# Mutations in a minibinder against a barstar domain protein

The target was a barstar (barnase inhibitor) domain-containing protein from Herpetosiphon. All structures here were computed, and every statement about binding is a prediction from a modelled interface, with nothing measured.

Target sequence: MKLNNLARDPAQSGLYRVQASHIGRLLMGVQHHQLQIIELDGREISSKADLLHACAQALQFPSYVDHNWDALEEALNDLSWLETTGLIIIFYEADQLCRHDHGAWQIFCEIAQSCVEQWRSRGYVWSIWFSGLEYSQPELLDLAEVLDEPNLQA

Starting design: GKEELISQLRELKGLDFEEKKERLKEIVAEAREKVAKPGGVSQSEYRRSRIFEFLYDGVMANEKLSEKEKYEKIFDYIDEYVDEYDAMQ

Co-folded model of the target and the binder:
Amino acid sequence: MKLNNLARDPAQSGLYRVQASHIGRLLMGVQHHQLQIIELDGREISSKADLLHACAQALQFPSYVDHNWDALEEALNDLSWLETTGLIIIFYEADQLCRHDHGAWQIFCEIAQSCVEQWRSRGYVWSIWFSGLEYSQPELLDLAEVLDEPNLQA
Amino acid sequence: GKEELISQLRELKGLDFEEKKERLKEIVAEAREKVAKPGGVSQSEYRRSRIFEFLYDGVMANEKLSEKEKYEKIFDYIDEYVDEYDAMQ
Repeated sequence: MKLNNLARDPAQSGLYRVQASHIGRLLMGVQHHQLQIIELDGREISSKADLLHACAQALQFPSYVDHNWDALEEALNDLSWLETTGLIIIFYEADQLCRHDHGAWQIFCEIAQSCVEQWRSRGYVWSIWFSGLEYSQPELLDLAEVLDEPNLQA
Repeated sequence: GKEELISQLRELKGLDFEEKKERLKEIVAEAREKVAKPGGVSQSEYRRSRIFEFLYDGVMANEKLSEKEKYEKIFDYIDEYVDEYDAMQ
């Protein structure tokens, strides 16, 4: 897979693992596209409640968005207030949520995967890059293993 | 300093290795200020500064590289970053 396709091709959207040291190089490779880059700081996210609050803040949810899973899924599939043609979420230190509230982690990943599919059908890139994960999350592909990018092989 | 990051990075091409290292420290410090104060610069300058922070921090945290190798790698990335920006103009 070519790095540029992460920004251009909705078929390449997904939930990915990344090494923190690779994020800068990856973002440099996609910087020329009209993408919204959103950061979630997992050091502040250890529970369902933390996650819902962080998403609302980072993605600027309107005040009417309730803090529950259904409202989160609806808001992530809307995003009309951002006026963007594509989205990459960088979720740092994601292991905090995964370890301390694994149920919330699993539900979030299910919602996020549904969002990837919905936005793909609309022709928009929508992806999450998780850093800080151990290799114990086999359902998430590692971007370094799927990209043809030699600078990530260091 | 309110100089644009790309202009600062472009200046490095004329410097020797030790001069690049010293100037880089100043550029990094300024980029961090731009990211820390999100109303103080344009959205484009904020984004470029944040990407540059990721590049710098990612290279400097790589324990497999010697200090010299870290600087060589970051200067290569900087040249590529400037060249990609100039290609857009």

The 89-residue binder met the target with its third and fourth helices. On helix 3, Ile51, Phe54 and Leu55 lay against a target helix bearing Ile23, Gly24, Arg25, Leu27 and Met28. Binder Arg47 hydrogen-bonded to the backbone of target Leu35, and binder Arg50 formed a salt bridge with target Glu39. On helix 4, Tyr77, Glu80, Tyr81 and Glu84 together covered target Arg25, Met28, Gln31 and Asn151. Each trial was compared with the baseline, the best design up to that point.

Trial 1. Mutating Phe54 to Val and Leu55 to Phe on helix 3 was predicted to diminish binding greatly. The original pair had covered much of the target helix, and the variant could not be placed reliably. Shrinking one side chain while enlarging its neighbour may have spoiled the fit.

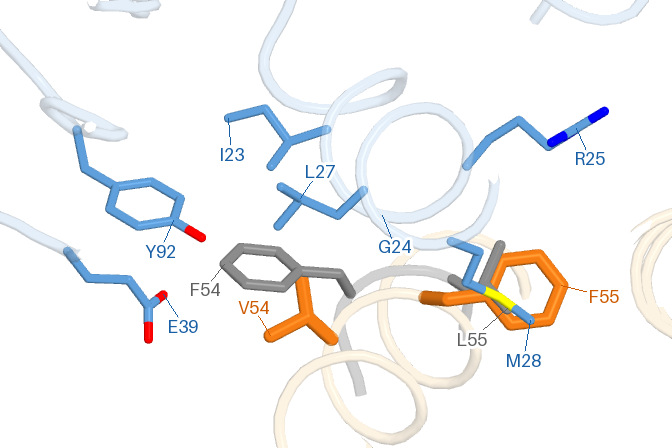
Phe54 to Val and Leu55 to Phe, with old side chains gray, new ones orange and target residues, including Ile23 and Met28, blue. Here and below, any dashes link polar atoms that lie close in one sampled model; the text counts only contacts that most of the models share.

Trial 2. With Ile51 to Phe and Phe54 to Asp, predicted binding was far weaker. Both original residues had touched target Leu27, and no dependable pose emerged. A carboxylate between nonpolar residues and target Glu39 would probably be unfavourable, though bulk at position 51 could also have contributed.

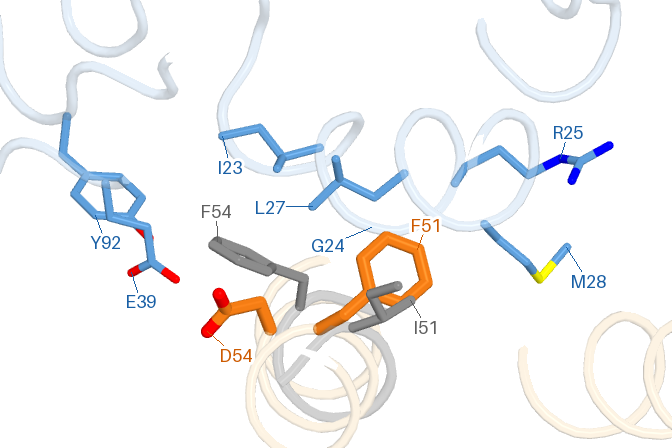
Ile51 to Phe and Phe54 to Asp, laid onto the earlier pose near target Leu27, Met28 and Glu39.

Trial 3. Phe54 to Tyr alone sent computed binding down. Tyrosine gained a hydrogen bond to target Glu39 but lost contact with target Leu27, suggesting that nonpolar packing mattered more here. The starting design remained the baseline.

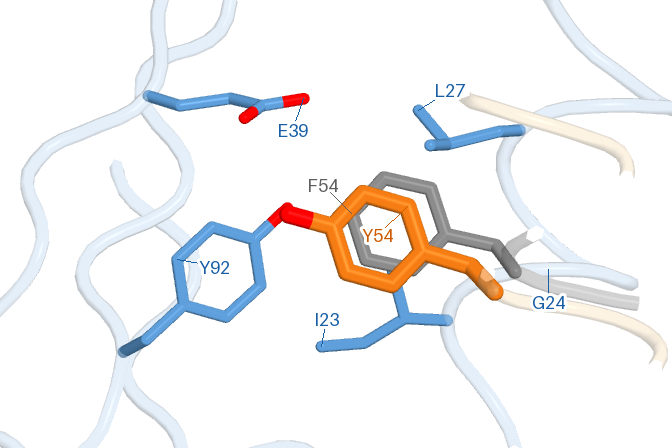
Phe54 to Tyr beside target Ile23, Leu27 and Glu39.

Trial 4. Arg47 to Gln and Arg48 to Leu, on helix 3, were predicted to boost binding and were carried forward. Where arginine had bonded to target Leu35, glutamine rested against target Ile37 and hydrogen-bonded to its backbone, as an amide beside a strand readily can. Position 48, previously free of steady contact, grazed target Gln31, and helix 4 gained contacts with target His32. Neither mutation's share was isolated.

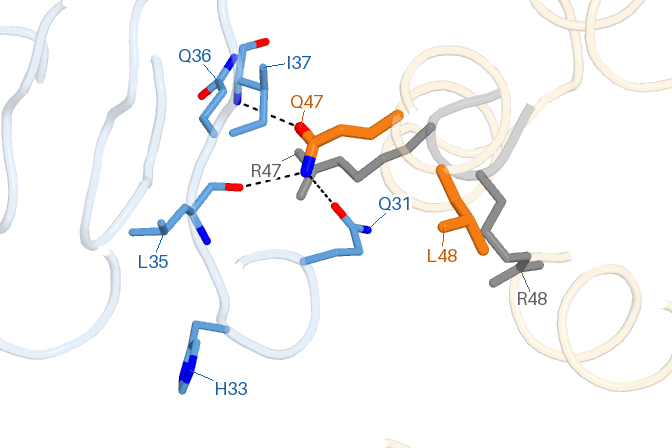
Arg47 to Gln and Arg48 to Leu near target Gln31, Leu35 and Ile37.

Trial 5. Gln47 to Lys with Tyr81 to Glu gave weaker predicted binding. Lysine lost the backbone bond to target Ile37. On helix 4, glutamate formed a salt bridge with target Arg25 but gave up the ring's contacts with target Gln31 and His32. New charge pairing apparently did not repay the losses.

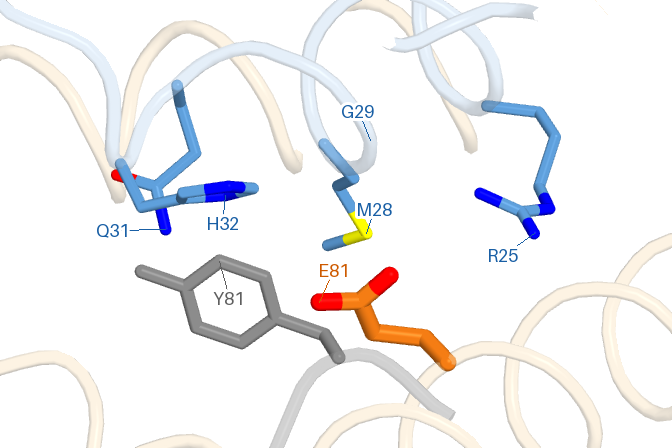
Tyr81 to Glu with target Arg25, Met28, Gln31 and His32.

Trial 6. After Arg50 to Phe and Phe54 to Ile, computed binding went down sharply, and the binder's placement became uncertain. Phenylalanine could not replace arginine's salt bridge to target Glu39, and isoleucine, branched close to the backbone, may have fitted poorly beside target Ile23 and Leu27.

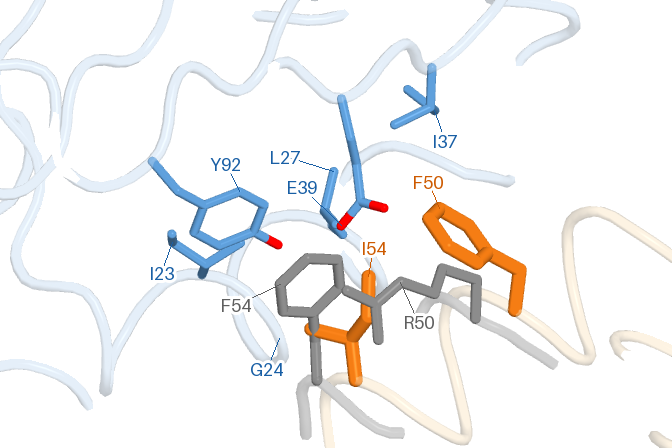
Arg50 to Phe and Phe54 to Ile near target Ile23, Leu27 and Glu39.

Trial 7. Phe54 to Leu made predicted binding far stronger and entered the baseline. The ring had pressed against target Ile23, Leu27 and Glu39, whereas leucine only brushed these and target Gly24 and Tyr92. Such light contacts did not explain the gain. Perhaps a smaller, helix-favouring side chain let the surrounding surfaces settle together.

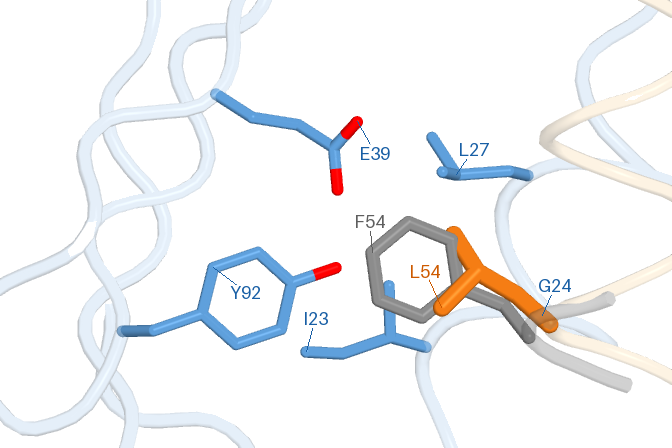
Phe54 to Leu among target Ile23, Gly24, Leu27, Glu39 and Tyr92.

Trial 8. Lys37 to Asn, in a binder loop, left computed binding essentially unchanged and was not kept. Neither side chain had a lasting contact with the target.

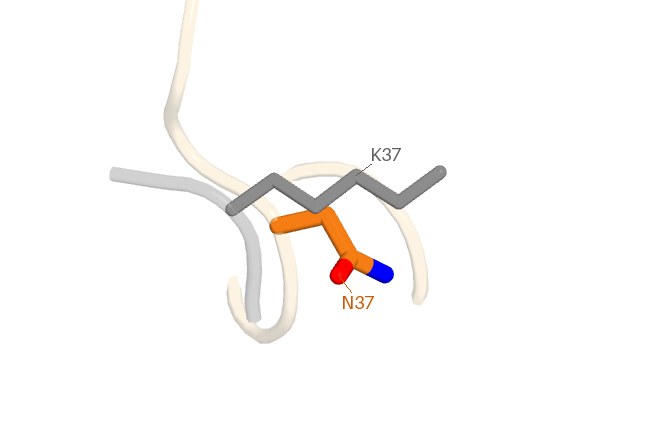
Lys37 to Asn, with no target residue near enough to draw.

Trial 9. Gln47 to His was predicted to diminish binding. In the baseline, glutamine hydrogen-bonded to the backbones of both target Leu35 and Ile37, while histidine merely skimmed the latter. The rigid ring probably could not match the amide's reach and geometry.

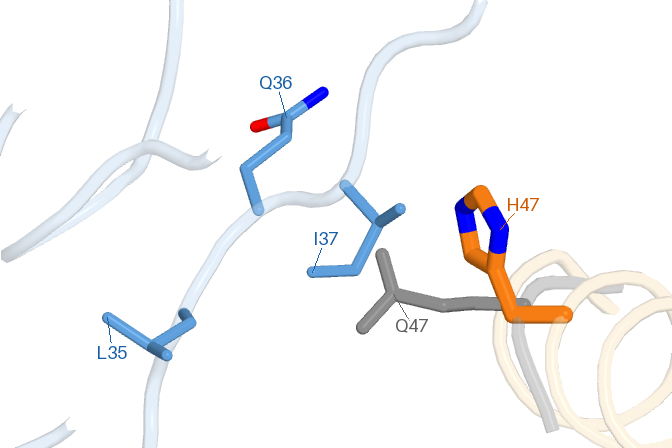
Gln47 to His beside target Leu35, Gln36 and Ile37.

Trial 10. With Arg50 to Lys and Leu55 to Thr, computed binding went down. Lysine kept the charge but lost the salt bridge to target Glu39. Threonine bonded to the backbone of target Gly24 but no longer reached target Arg25. Binder Gln47 and Tyr77 also lost bonds to the target backbone, so the cost may have been distributed.

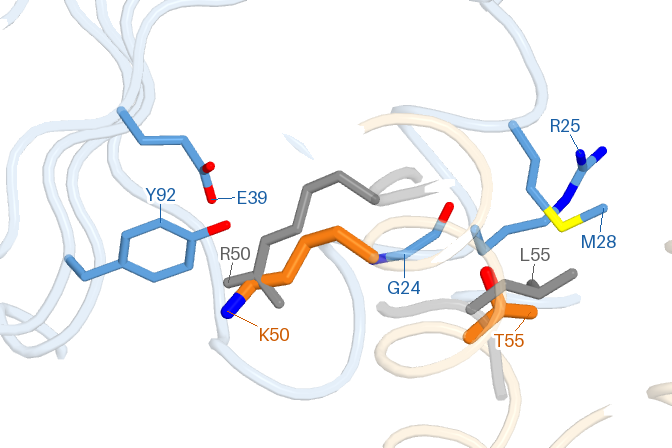
Arg50 to Lys and Leu55 to Thr near target Gly24, Arg25 and Glu39.

Trial 11. Leu54 to Val, paired with Lys64 to Arg in a loop, left predicted binding much weaker. Valine sat against target Ile23 and Gly24 but lost target Leu27, Glu39 and Tyr92, while position 64 lost a faint contact with target Ala154. Valine's short reach and low helix preference seemed the likelier cause, though it was never tested alone.

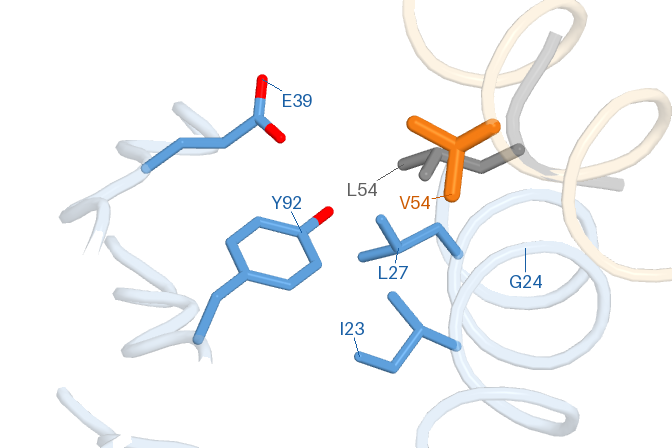
Leu54 to Val with target Ile23, Gly24 and Leu27.

Trial 12. Lys2 to Asn on helix 1 and Tyr77 to Trp on helix 4 were predicted to diminish binding. Asparagine added only a glancing contact with target Gln31. Tryptophan stayed on target Arg25 but lost tyrosine's packing and backbone hydrogen bond at target Asn151, plausibly because it lacks the hydroxyl.

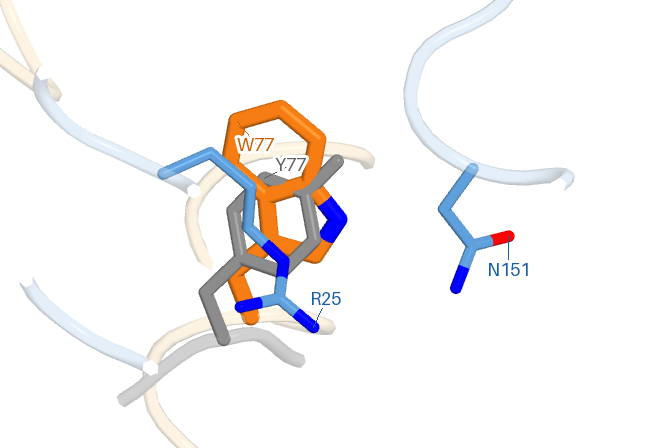
Tyr77 to Trp beside target Arg25 and Asn151.

Trial 13. With Phe52 to Leu on helix 3 and Lys73 to Ile on helix 4, computed binding went up, and both were kept. Position 52 still touched target Met28, while isoleucine nestled against target Asn151, which lysine had hardly reached. Binder Tyr77 switched its hydrogen bond to target Glu149, and binder Val59 met target Arg25, which lost its salt bridge to binder Glu80. Closer packing may have outweighed that loss, but neither mutation could be credited alone.

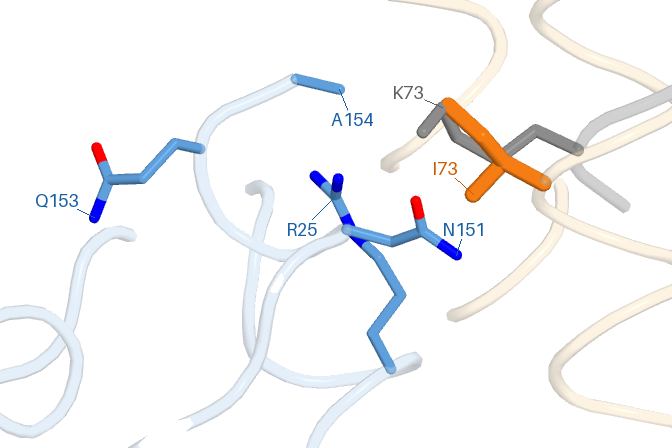
Lys73 to Ile near target Arg25, Asn151 and Ala154.

Trial 14. Glu4 to Lys on helix 1 and Ile51 to Thr on helix 3 left predicted binding about level, so the baseline stood. Position 4 made no steady target contact either way. Threonine retained isoleucine's contacts and added a hydrogen bond to target Gln31, perhaps offset by the cost of burying a hydroxyl.

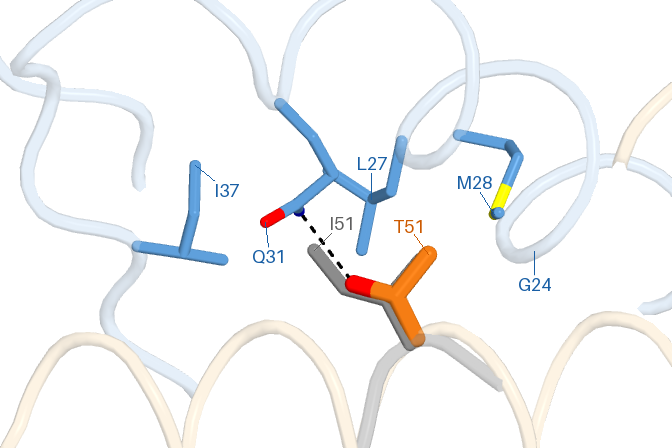
Ile51 to Thr with target Leu27, Met28 and Gln31.

Trial 15. Tyr81 to Phe made little difference to computed binding and was not adopted. The ring still lay on target Met28 and Gln31 and now reached target His32, suggesting that the hydroxyl was dispensable.

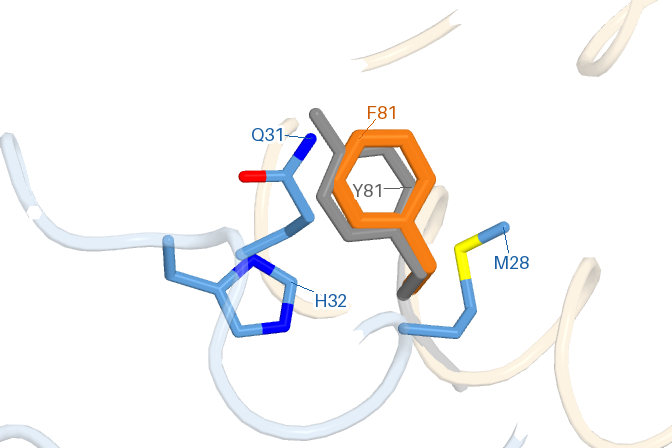
Tyr81 to Phe beside target Met28, Gln31 and His32.

The best design came from trial 13 and carried Arg47 to Gln, Arg48 to Leu, Phe52 to Leu, Phe54 to Leu and Lys73 to Ile. Its interface was confidently modelled, and its predicted binding was far stronger than the starting design's.

Final design: GKEELISQLRELKGLDFEEKKERLKEIVAEAREKVAKPGGVSQSEYQLSRILELLYDGVMANEKLSEKEKYEIIFDYIDEYVDEYDAMQ

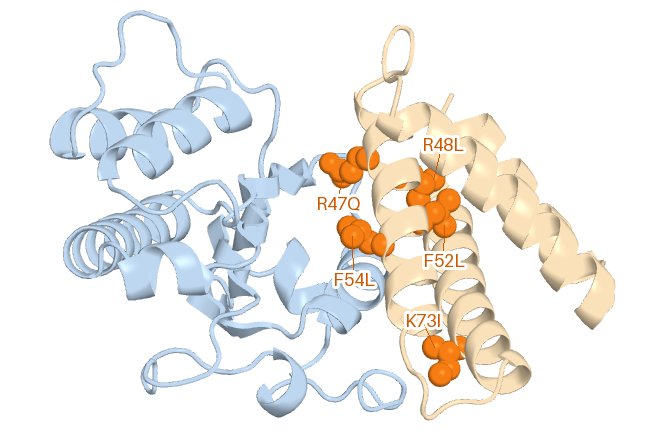
The final complex, with the target pale blue, the binder pale orange and side chains differing from the start as orange spheres.

Against this target, the predictions favoured nonpolar residues along helix 3, with leucine at 54 above all, alongside Ile51, Leu52 and Leu55. Next to these they favoured Gln47 for the backbone of the target strand and Arg50 for target Glu39. On helix 4 they favoured Ile73 and Tyr77 against the target's tail, and an aromatic ring at 81 over target Met28. Support for positions 50, 51, 52, 55, 73 and 77 came only from paired mutations, and 51 also tolerated threonine.

The predictions argued against aromatic rings at 54 and histidine at 47, and less directly against Val, Ile or Asp at 54. They also disfavoured trading packing for an extra hydrogen bond or salt bridge.